Client: The target is arsenite methyltransferase from the Parcubacteria group: MFVKPEAIAKILDILPGMKVADFGAGAGFYTIPIAKKVGAAGKVYSLDIRKEALELIRSKSREMRLLNVETLLTDIEANEGSHLKDGSVDMVIISNILFQVEGKKKIAEEAFRILKPSGRVAVVEWDEEKKVFGPPLSHRVNRQAAEDFFLKSGFVFEKEFNAGESHYGIIFKRTK

The starting minibinder is: MTKEEKREKARKEAKEDLKEGKERYKDEPKDAAFVQAEFDKAEEEGTEKAYKKFLLFVWRFVQG

The two are predicted to dock like this:
Amino acid sequence: MFVKPEAIAKILDILPGMKVADFGAGAGFYTIPIAKKVGAAGKVYSLDIRKEALELIRSKSREMRLLNVETLLTDIEANEGSHLKDGSVDMVIISNILFQVEGKKKIAEEAFRILKPSGRVAVVEWDEEKKVFGPPLSHRVNRQAAEDFFLKSGFVFEKEFNAGESHYGIIFKRTK
Amino acid sequence: MTKEEKREKARKEAKEDLKEGKERYKDEPKDAAFVQAEFDKAEEEGTEKAYKKFLLFVWRFVQG
Repeated sequence: MFVKPEAIAKILDILPGMKVADFGAGAGFYTIPIAKKVGAAGKVYSLDIRKEALELIRSKSREMRLLNVETLLTDIEANEGSHLKDGSVDMVIISNILFQVEGKKKIAEEAFRILKPSGRVAVVEWDEEKKVFGPPLSHRVNRQAAEDFFLKSGFVFEKEFNAGESHYGIIFKRTK
Repeated sequence: MTKEEKREKARKEAKEDLKEGKERYKDEPKDAAFVQAEFDKAEEEGTEKAYKKFLLFVWRFVQG
């Protein structure tokens, strides 16, 4: 049903030393395996609006002796909502956020702003195939809609990736 | 629909997705407990809004 955590870094082509921002980090599904892969020379910025989710991520980080995870309590829909500097990260993860926000353009613009030139954003959202679990179909952001949002924000399509049976995954690349 | 019918519909949906969320984390007790705790908050309040808030939470929390 879902991608196994140990496969995530390979699927996303995560390299040692990368700096990665996880928009809406939740349980740390992406944060934890990515932090393991980027290692001490890299960093993961885990952003969430829920204090309790960030506390869970910090607890998991301590148990696994990960020193390269920084949590930020923030609303990513706000102007410059990541509080990260221009061109400071190699990759942004946007997972299960777009279906529930109105500020999709602001989120794509924030990703563009903080990414280095040629940096990448991975978008993971609910697929239209499965109807039993997840948000109503009318709220879901399909592949074409995601492409339209990110292309208009200065990205180009790079590839699709396996995000599990209930989700689709697309990598976009920042041009220039 | 009446307010009570909307509340019960939201509650039924929340219970179904609680089951799926806990199954996703069946081997990760801290995550499963966190999902259950969020549902318990919705049950304590008992309103349509509380159940919908739980649904938005679980859909974000159970990531691909």

Consultant: Every structure and binding outcome here is a computed prediction, not a measurement.

Client: Does Arg24→Asp with Arg60→Leu help or hurt the binder?

Consultant: It is predicted to hurt badly. Binder Arg24 rests against target Phe2, and binder Arg60 forms a salt bridge with target Asp48. Losing these may matter, but the mutant has no reliable modelled placement to inspect.

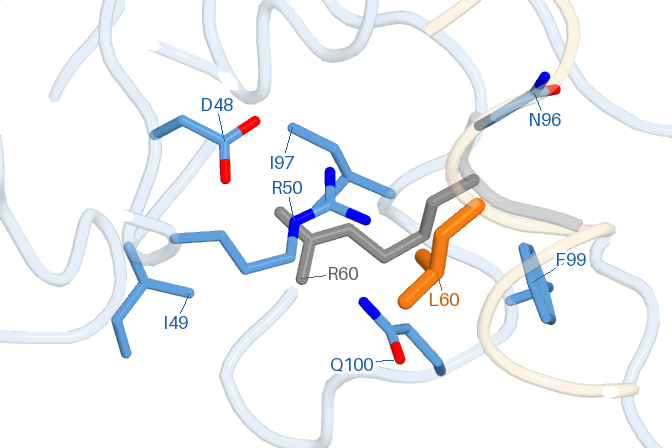
Arg60→Leu near target Asp48, Arg50 and Gln100, with the old side chain gray, the new orange and target residues blue. Here and below, any dashes link polar atoms that lie close in one sampled model; the text counts only contacts that most of the models share.

Client: Would Lys30→Ser, Glu38→Phe and Lys53→Ile help or hurt the interaction?

Consultant: Hurt, severely, by prediction. The replacements remove the charges pairing binder Lys30 with target Glu63 and binder Glu38 with target Arg50. Again the placement is uncertain, so the cause stays open.

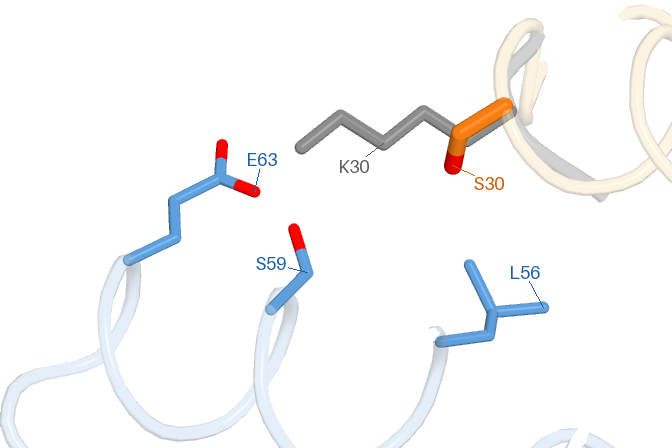
Lys30→Ser near target Leu56, Ser59 and Glu63.

Client: Report the expected outcome of Asp31→Trp with Trp59→His.

Consultant: Binding is likely impaired relative to the parent, our best design so far. Binder position 31 trades a salt bridge with target Lys60 for packing. Binder Trp59 lies against target Phe99 and the Phe133–Pro136 loop; histidine keeps most of that but loses Pro136, perhaps filling this nonpolar patch less well.

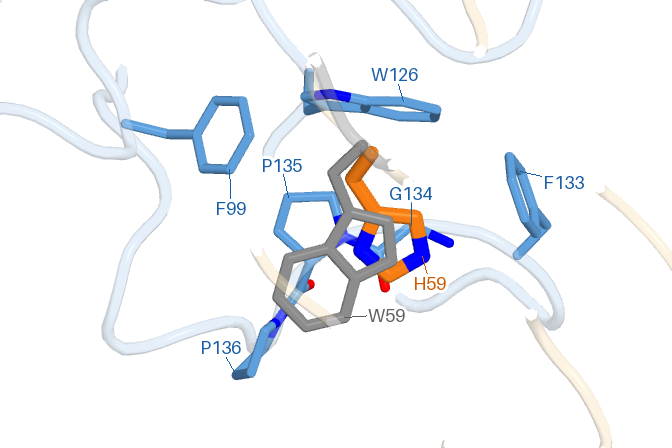
Trp59→His beside target Phe99, Trp126 and Phe133–Pro136.

Client: How would you describe the impact of Lys30→Ala, Phe34→Tyr and Gly64→Gln?

Consultant: Strongly positive, most likely, making this the new parent. Binder Tyr34 keeps the ring's contacts with target Glu52, Ala53 and Leu56, while binder Gln64 packs against target Phe29, which glycine only grazes. That added packing may contribute, and the lost Lys30 salt bridge appears dispensable here.

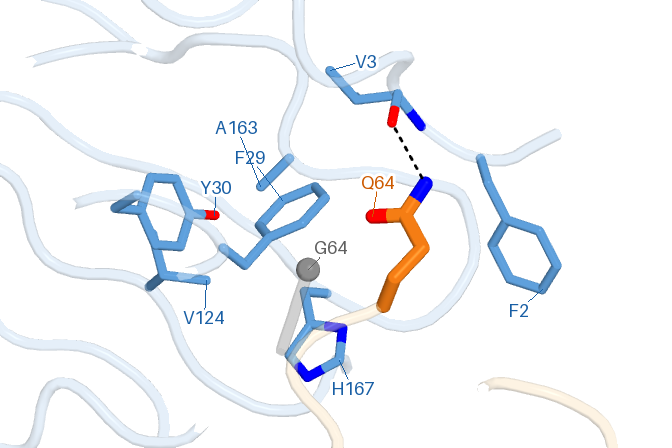
Gly64→Gln near target Phe2, Val3 and Phe29.

Client: Do Tyr25→Leu and Arg60→Ser make a better or worse binder?

Consultant: A better one, as modelled, so both carry forward. Binder Leu25 gives up tyrosine's contact with target Ala27. Where arginine leans on target Gln100, binder Ser60 hydrogen-bonds to it and touches target Phe99. Binder Leu56 also gains target Phe99 and His139, suggesting that small serine allows a closer fit.

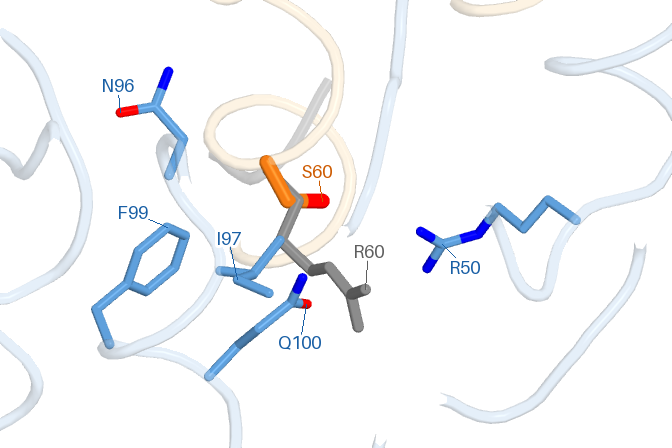
Arg60→Ser near target Asn96, Phe99 and Gln100.

Client: Does Asp31→Glu with Phe57→Ile help or hurt?

Consultant: It hurts considerably in the prediction. Binder Glu31 retains the salt bridge to target Lys60, but binder Ile57 loses phenylalanine's contact with target Arg50. Flat aromatic rings pack well against arginine, so that loss is a plausible cause.

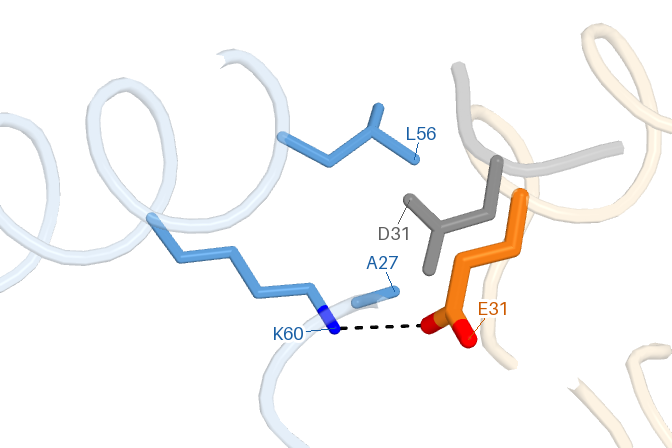
Asp31→Glu near target Ala27, Leu56 and Lys60.

Client: Would Arg24→Thr, Tyr34→Lys and Ser60→Tyr help or hurt?

Consultant: Hurt, with a large predicted drop. Binder Thr24 scarcely reaches target Phe2, and binder Lys34 pairs with target Glu52 but loses Ala53. Bulky binder Tyr60 leaves target Phe99 and Gln100 for the region around Asp48. The new contacts apparently fail to compensate.

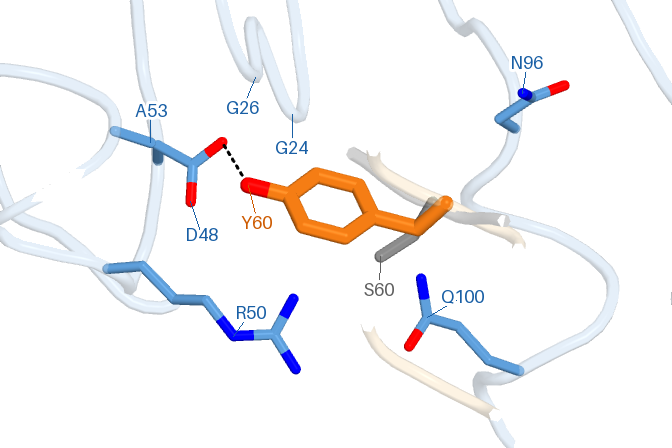
Ser60→Tyr near target Gly24, Asp48, Arg50 and Gln100.

Client: What outcome is expected from Asp17→Glu with Phe61→Lys?

Consultant: Likely much weaker binding than the parent's. Binder Glu17 gains contact with target Phe133. However, binder Phe61 covers target Gly26, Ala27, Ala53 and Leu56, and lysine keeps only Gly26. It pairs with target Asp48 but approaches the positive Arg50, probably a poor exchange for nonpolar packing.

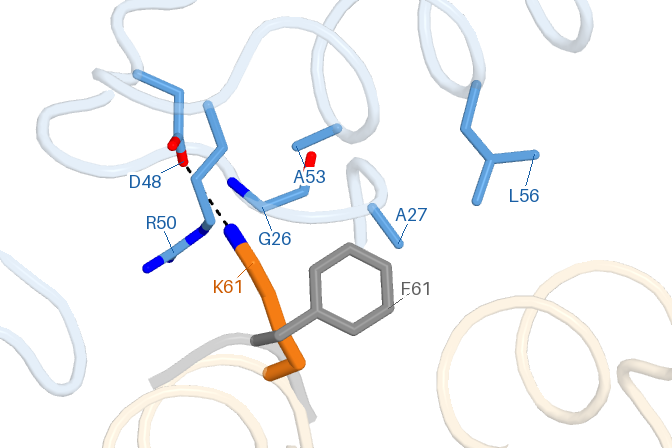
Phe61→Lys near target Gly26, Ala27, Asp48 and Arg50.

Client: What is the impact of Asp17→Asn, Glu28→Leu and Phe57→Tyr?

Consultant: Very negative, most likely. Binder Asn17 gains packing against target Phe133, Leu28 loses a marginal contact with target Lys60, and Tyr57 still meets target Arg50. These modest shifts don't explain so large a drop.

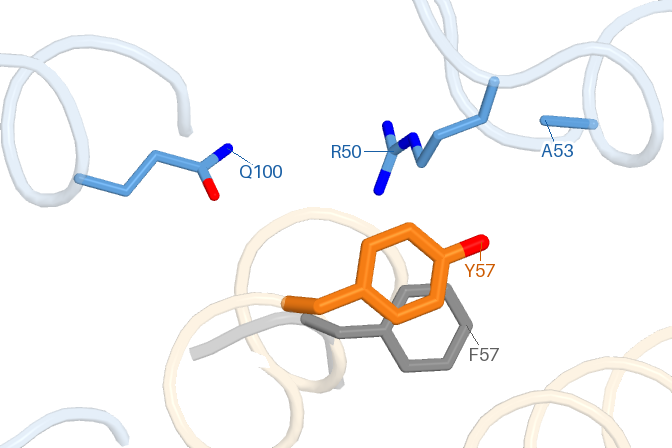
Phe57→Tyr near target Arg50, Ala53 and Gln100.

Client: Do Glu16→Asp, Arg24→Tyr and Phe57→Trp make a better or worse binder?

Consultant: A worse one, the predictions say. Binder position 16 remains peripheral and Trp57 keeps target Arg50, but binder Tyr24 loses arginine's contact with target Phe2. Binder Gln63 also loses hydrogen bonds, so the damage may be spread out.

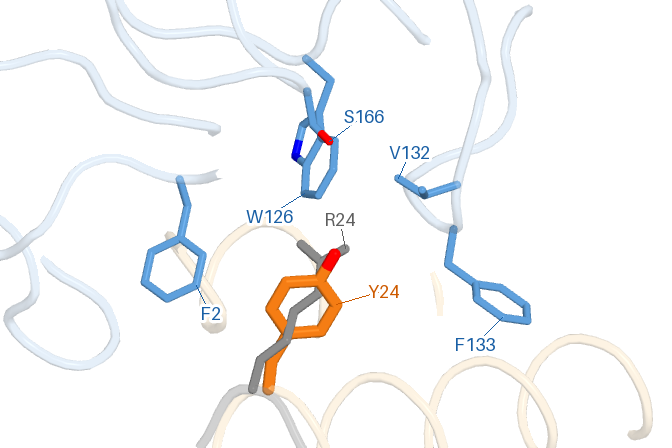
Arg24→Tyr near target Phe2, Trp126 and Phe133.

Client: Does Tyr34→Arg with Ser60→Glu help or hurt?

Consultant: It is computed to hurt greatly, and the binder shifts position. Binder Arg34 leaves the target helix that tyrosine covers. Binder Glu60 swaps target Phe99 and Gln100 for a salt bridge with Arg50, seemingly too little to offset the losses.

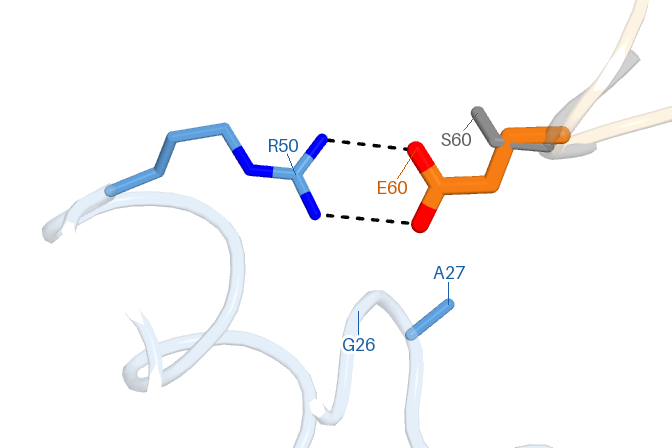
Ser60→Glu near target Gly26, Ala27 and Arg50, with the old binder overlaid on the new pose.

Client: Would Glu28→Trp, Ala30→Ile and Leu56→Val help or hurt?

Consultant: Hurt, according to the modelling. Binder Trp28 and Ile30 add packing against target Lys60 and Leu56, respectively. But binder Val56 meets target Gln100 instead of Phe99 and His139, perhaps being too short to reach those rings.

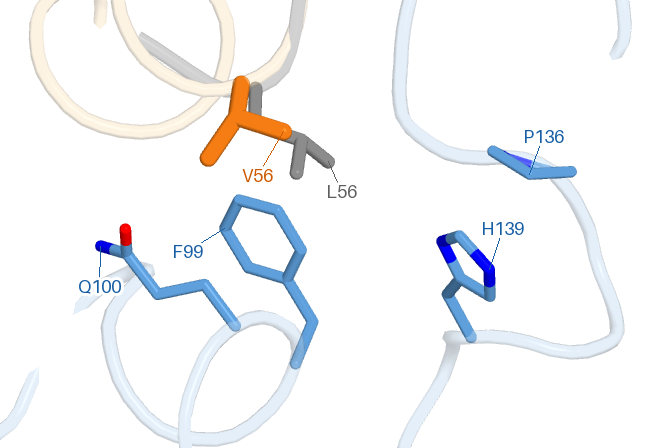
Leu56→Val near target Phe99, Gln100 and His139.

Client: What do you expect from Glu20→Gln, Glu28→Asp and Phe57→Thr?

Consultant: Binding is likely impaired relative to the parent. Binder Gln20 keeps target Phe133, Asp28 loses its slight contact with target Lys60, and Thr57 only brushes target Arg50. As with isoleucine, removing the ring at 57 may cost useful packing.

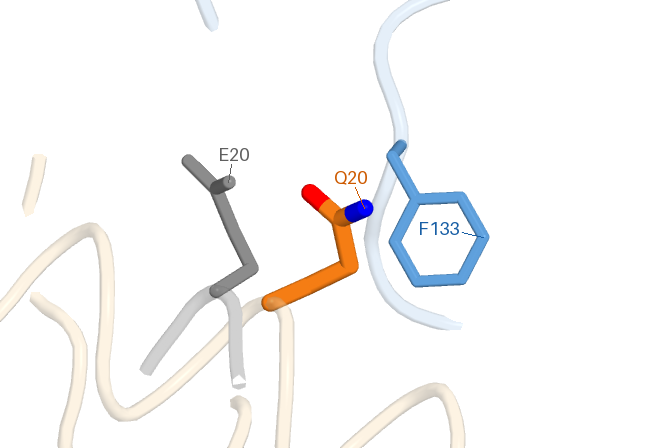
Glu20→Gln beside target Phe133.

Client: How would you describe the impact of Tyr34→Phe with Gln64→Gly?

Consultant: Sharply negative, most likely. Binder Phe34 contacts the same target residues as tyrosine, while binder Gly64 loses the packing against target Phe29. Both restore starting residues, suggesting that Tyr34, Gln64 or both contribute to the earlier gain.

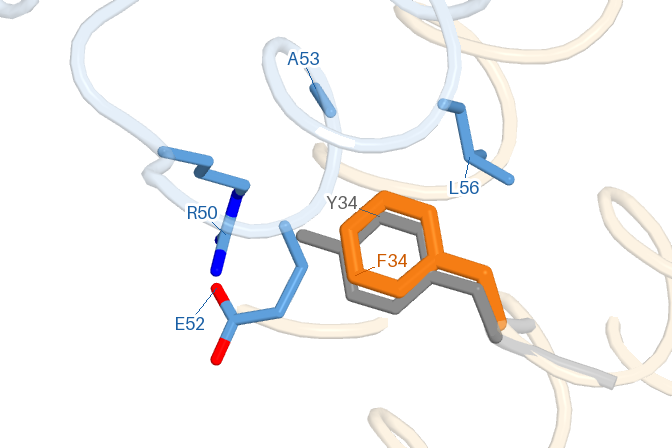
Tyr34→Phe beside target Glu52, Ala53 and Leu56.

Client: Do Glu20→Phe and Tyr34→Asp make a better or worse binder?

Consultant: A much worse one, by prediction. Binder Phe20 simply keeps target Phe133. Binder Asp34 hardly reaches the helix that tyrosine covers, and its short, negative side chain probably suits neither target Leu56 nor Glu52.

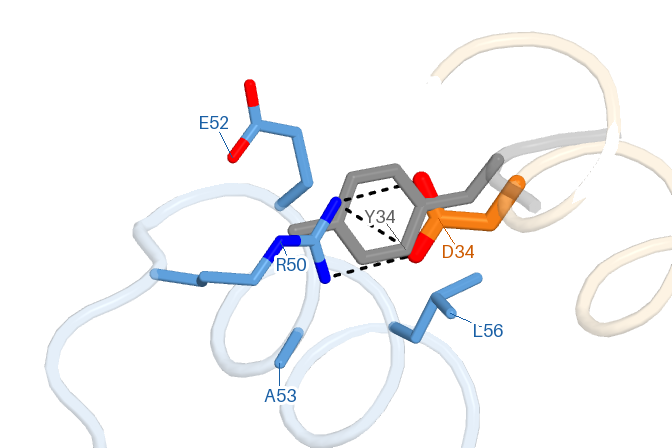
Tyr34→Asp near target Glu52, Ala53 and Leu56.

Client: Does Glu20→Asp with Ser60→Asn help or hurt?

Consultant: It is expected to hurt. Binder Asp20 retains target Phe133. Binder Asn60 hydrogen-bonds to the backbone of target Asn96 but loses Phe99 and Gln100, while binder Leu56 loses its packing too. Even modest extra bulk at 60 may disturb the fit.

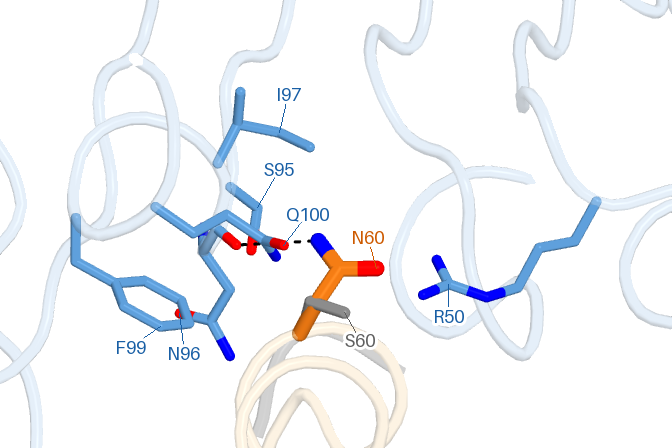
Ser60→Asn near target Asn96, Phe99 and Gln100.

Client: Would Leu56→Phe and Gln63→Arg help or hurt?

Consultant: Help, as modelled, giving a new parent. Binder Phe56 keeps target Phe99 and His139 and adds Gln100, plausibly through its broader ring. Binder Arg63 retains target Phe29 and Ser95, adds Asn96, and trades several hydrogen bonds to the target backbone for one to Gly24. Either replacement could supply the gain.

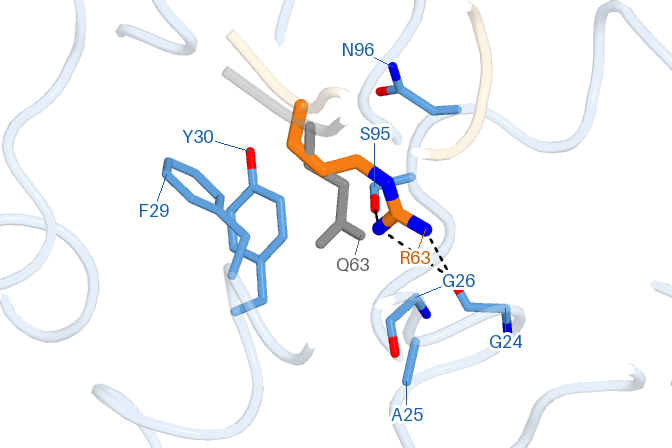
Gln63→Arg near target Gly24, Phe29, Ser95 and Asn96.

Client: Report the expected outcome of Glu20→Asp, Tyr34→Arg and Phe61→Leu.

Consultant: Likely weaker binding than the parent's. Binder Asp20 keeps target Phe133, and Arg34 pairs with target Glu55 but loses Ala53. Binder Leu61 no longer reaches target Leu56. Removing both rings probably leaves this helix less well covered.

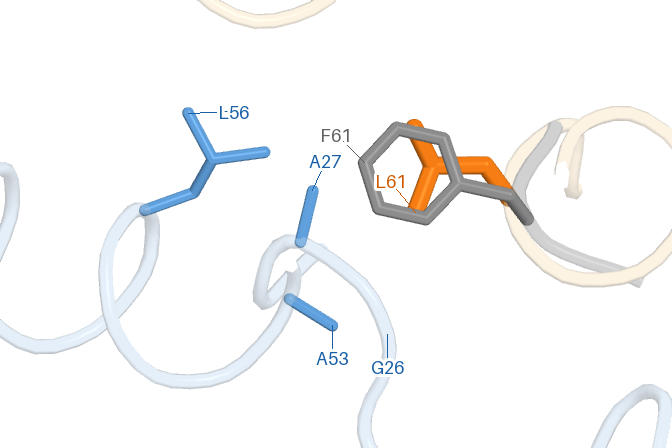
Phe61→Leu near target Gly26, Ala27, Ala53 and Leu56.

Client: Which design comes out best, and what does this target want?

Consultant: The best carries Tyr25→Leu, Lys30→Ala, Phe34→Tyr, Leu56→Phe, Arg60→Ser, Gln63→Arg and Gly64→Gln. It has a confidently modelled interface and far better predicted binding than the start: MTKEEKREKARKEAKEDLKEGKERLKDEPADAAYVQAEFDKAEEEGTEKAYKKFLFFVWSFVRQ

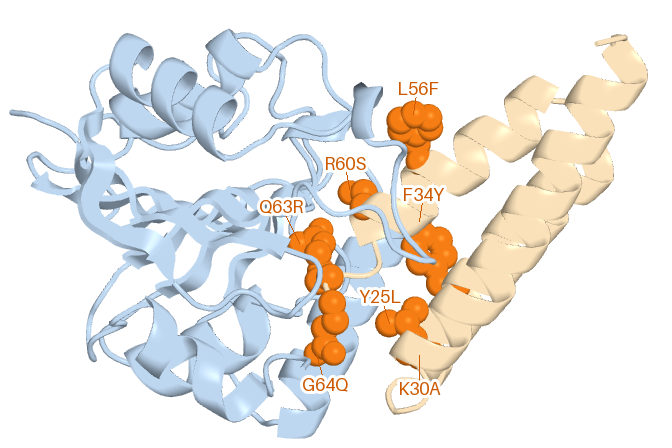
The final complex, with the target pale blue, the binder pale orange and side chains differing from the start as orange spheres.

Consultant: Replacements always come in groups, so individual preferences are inferred. The predictions favor an aromatic core on the binder: Trp59 against target Phe99 and Phe133–Pro136, Phe56 against target Phe99 and His139, Phe57 against target Arg50, and Tyr34 and Phe61 over the target's Glu52–Leu56 stretch and Gly26–Ala27 loop.

Around that core, they favor small, polar Ser60 beside target Gln100, and long, polar Arg63 and Gln64 that pack against target Phe29 while hydrogen-bonding to nearby backbone. Binder Arg24 on target Phe2 and Asp31 paired with target Lys60 appear worth keeping.

They disfavor charges at binder positions 34 and 61, shrinking 56 or 59, replacing Phe57 even with another ring, enlarging Ser60, and trading broad packing for a salt bridge.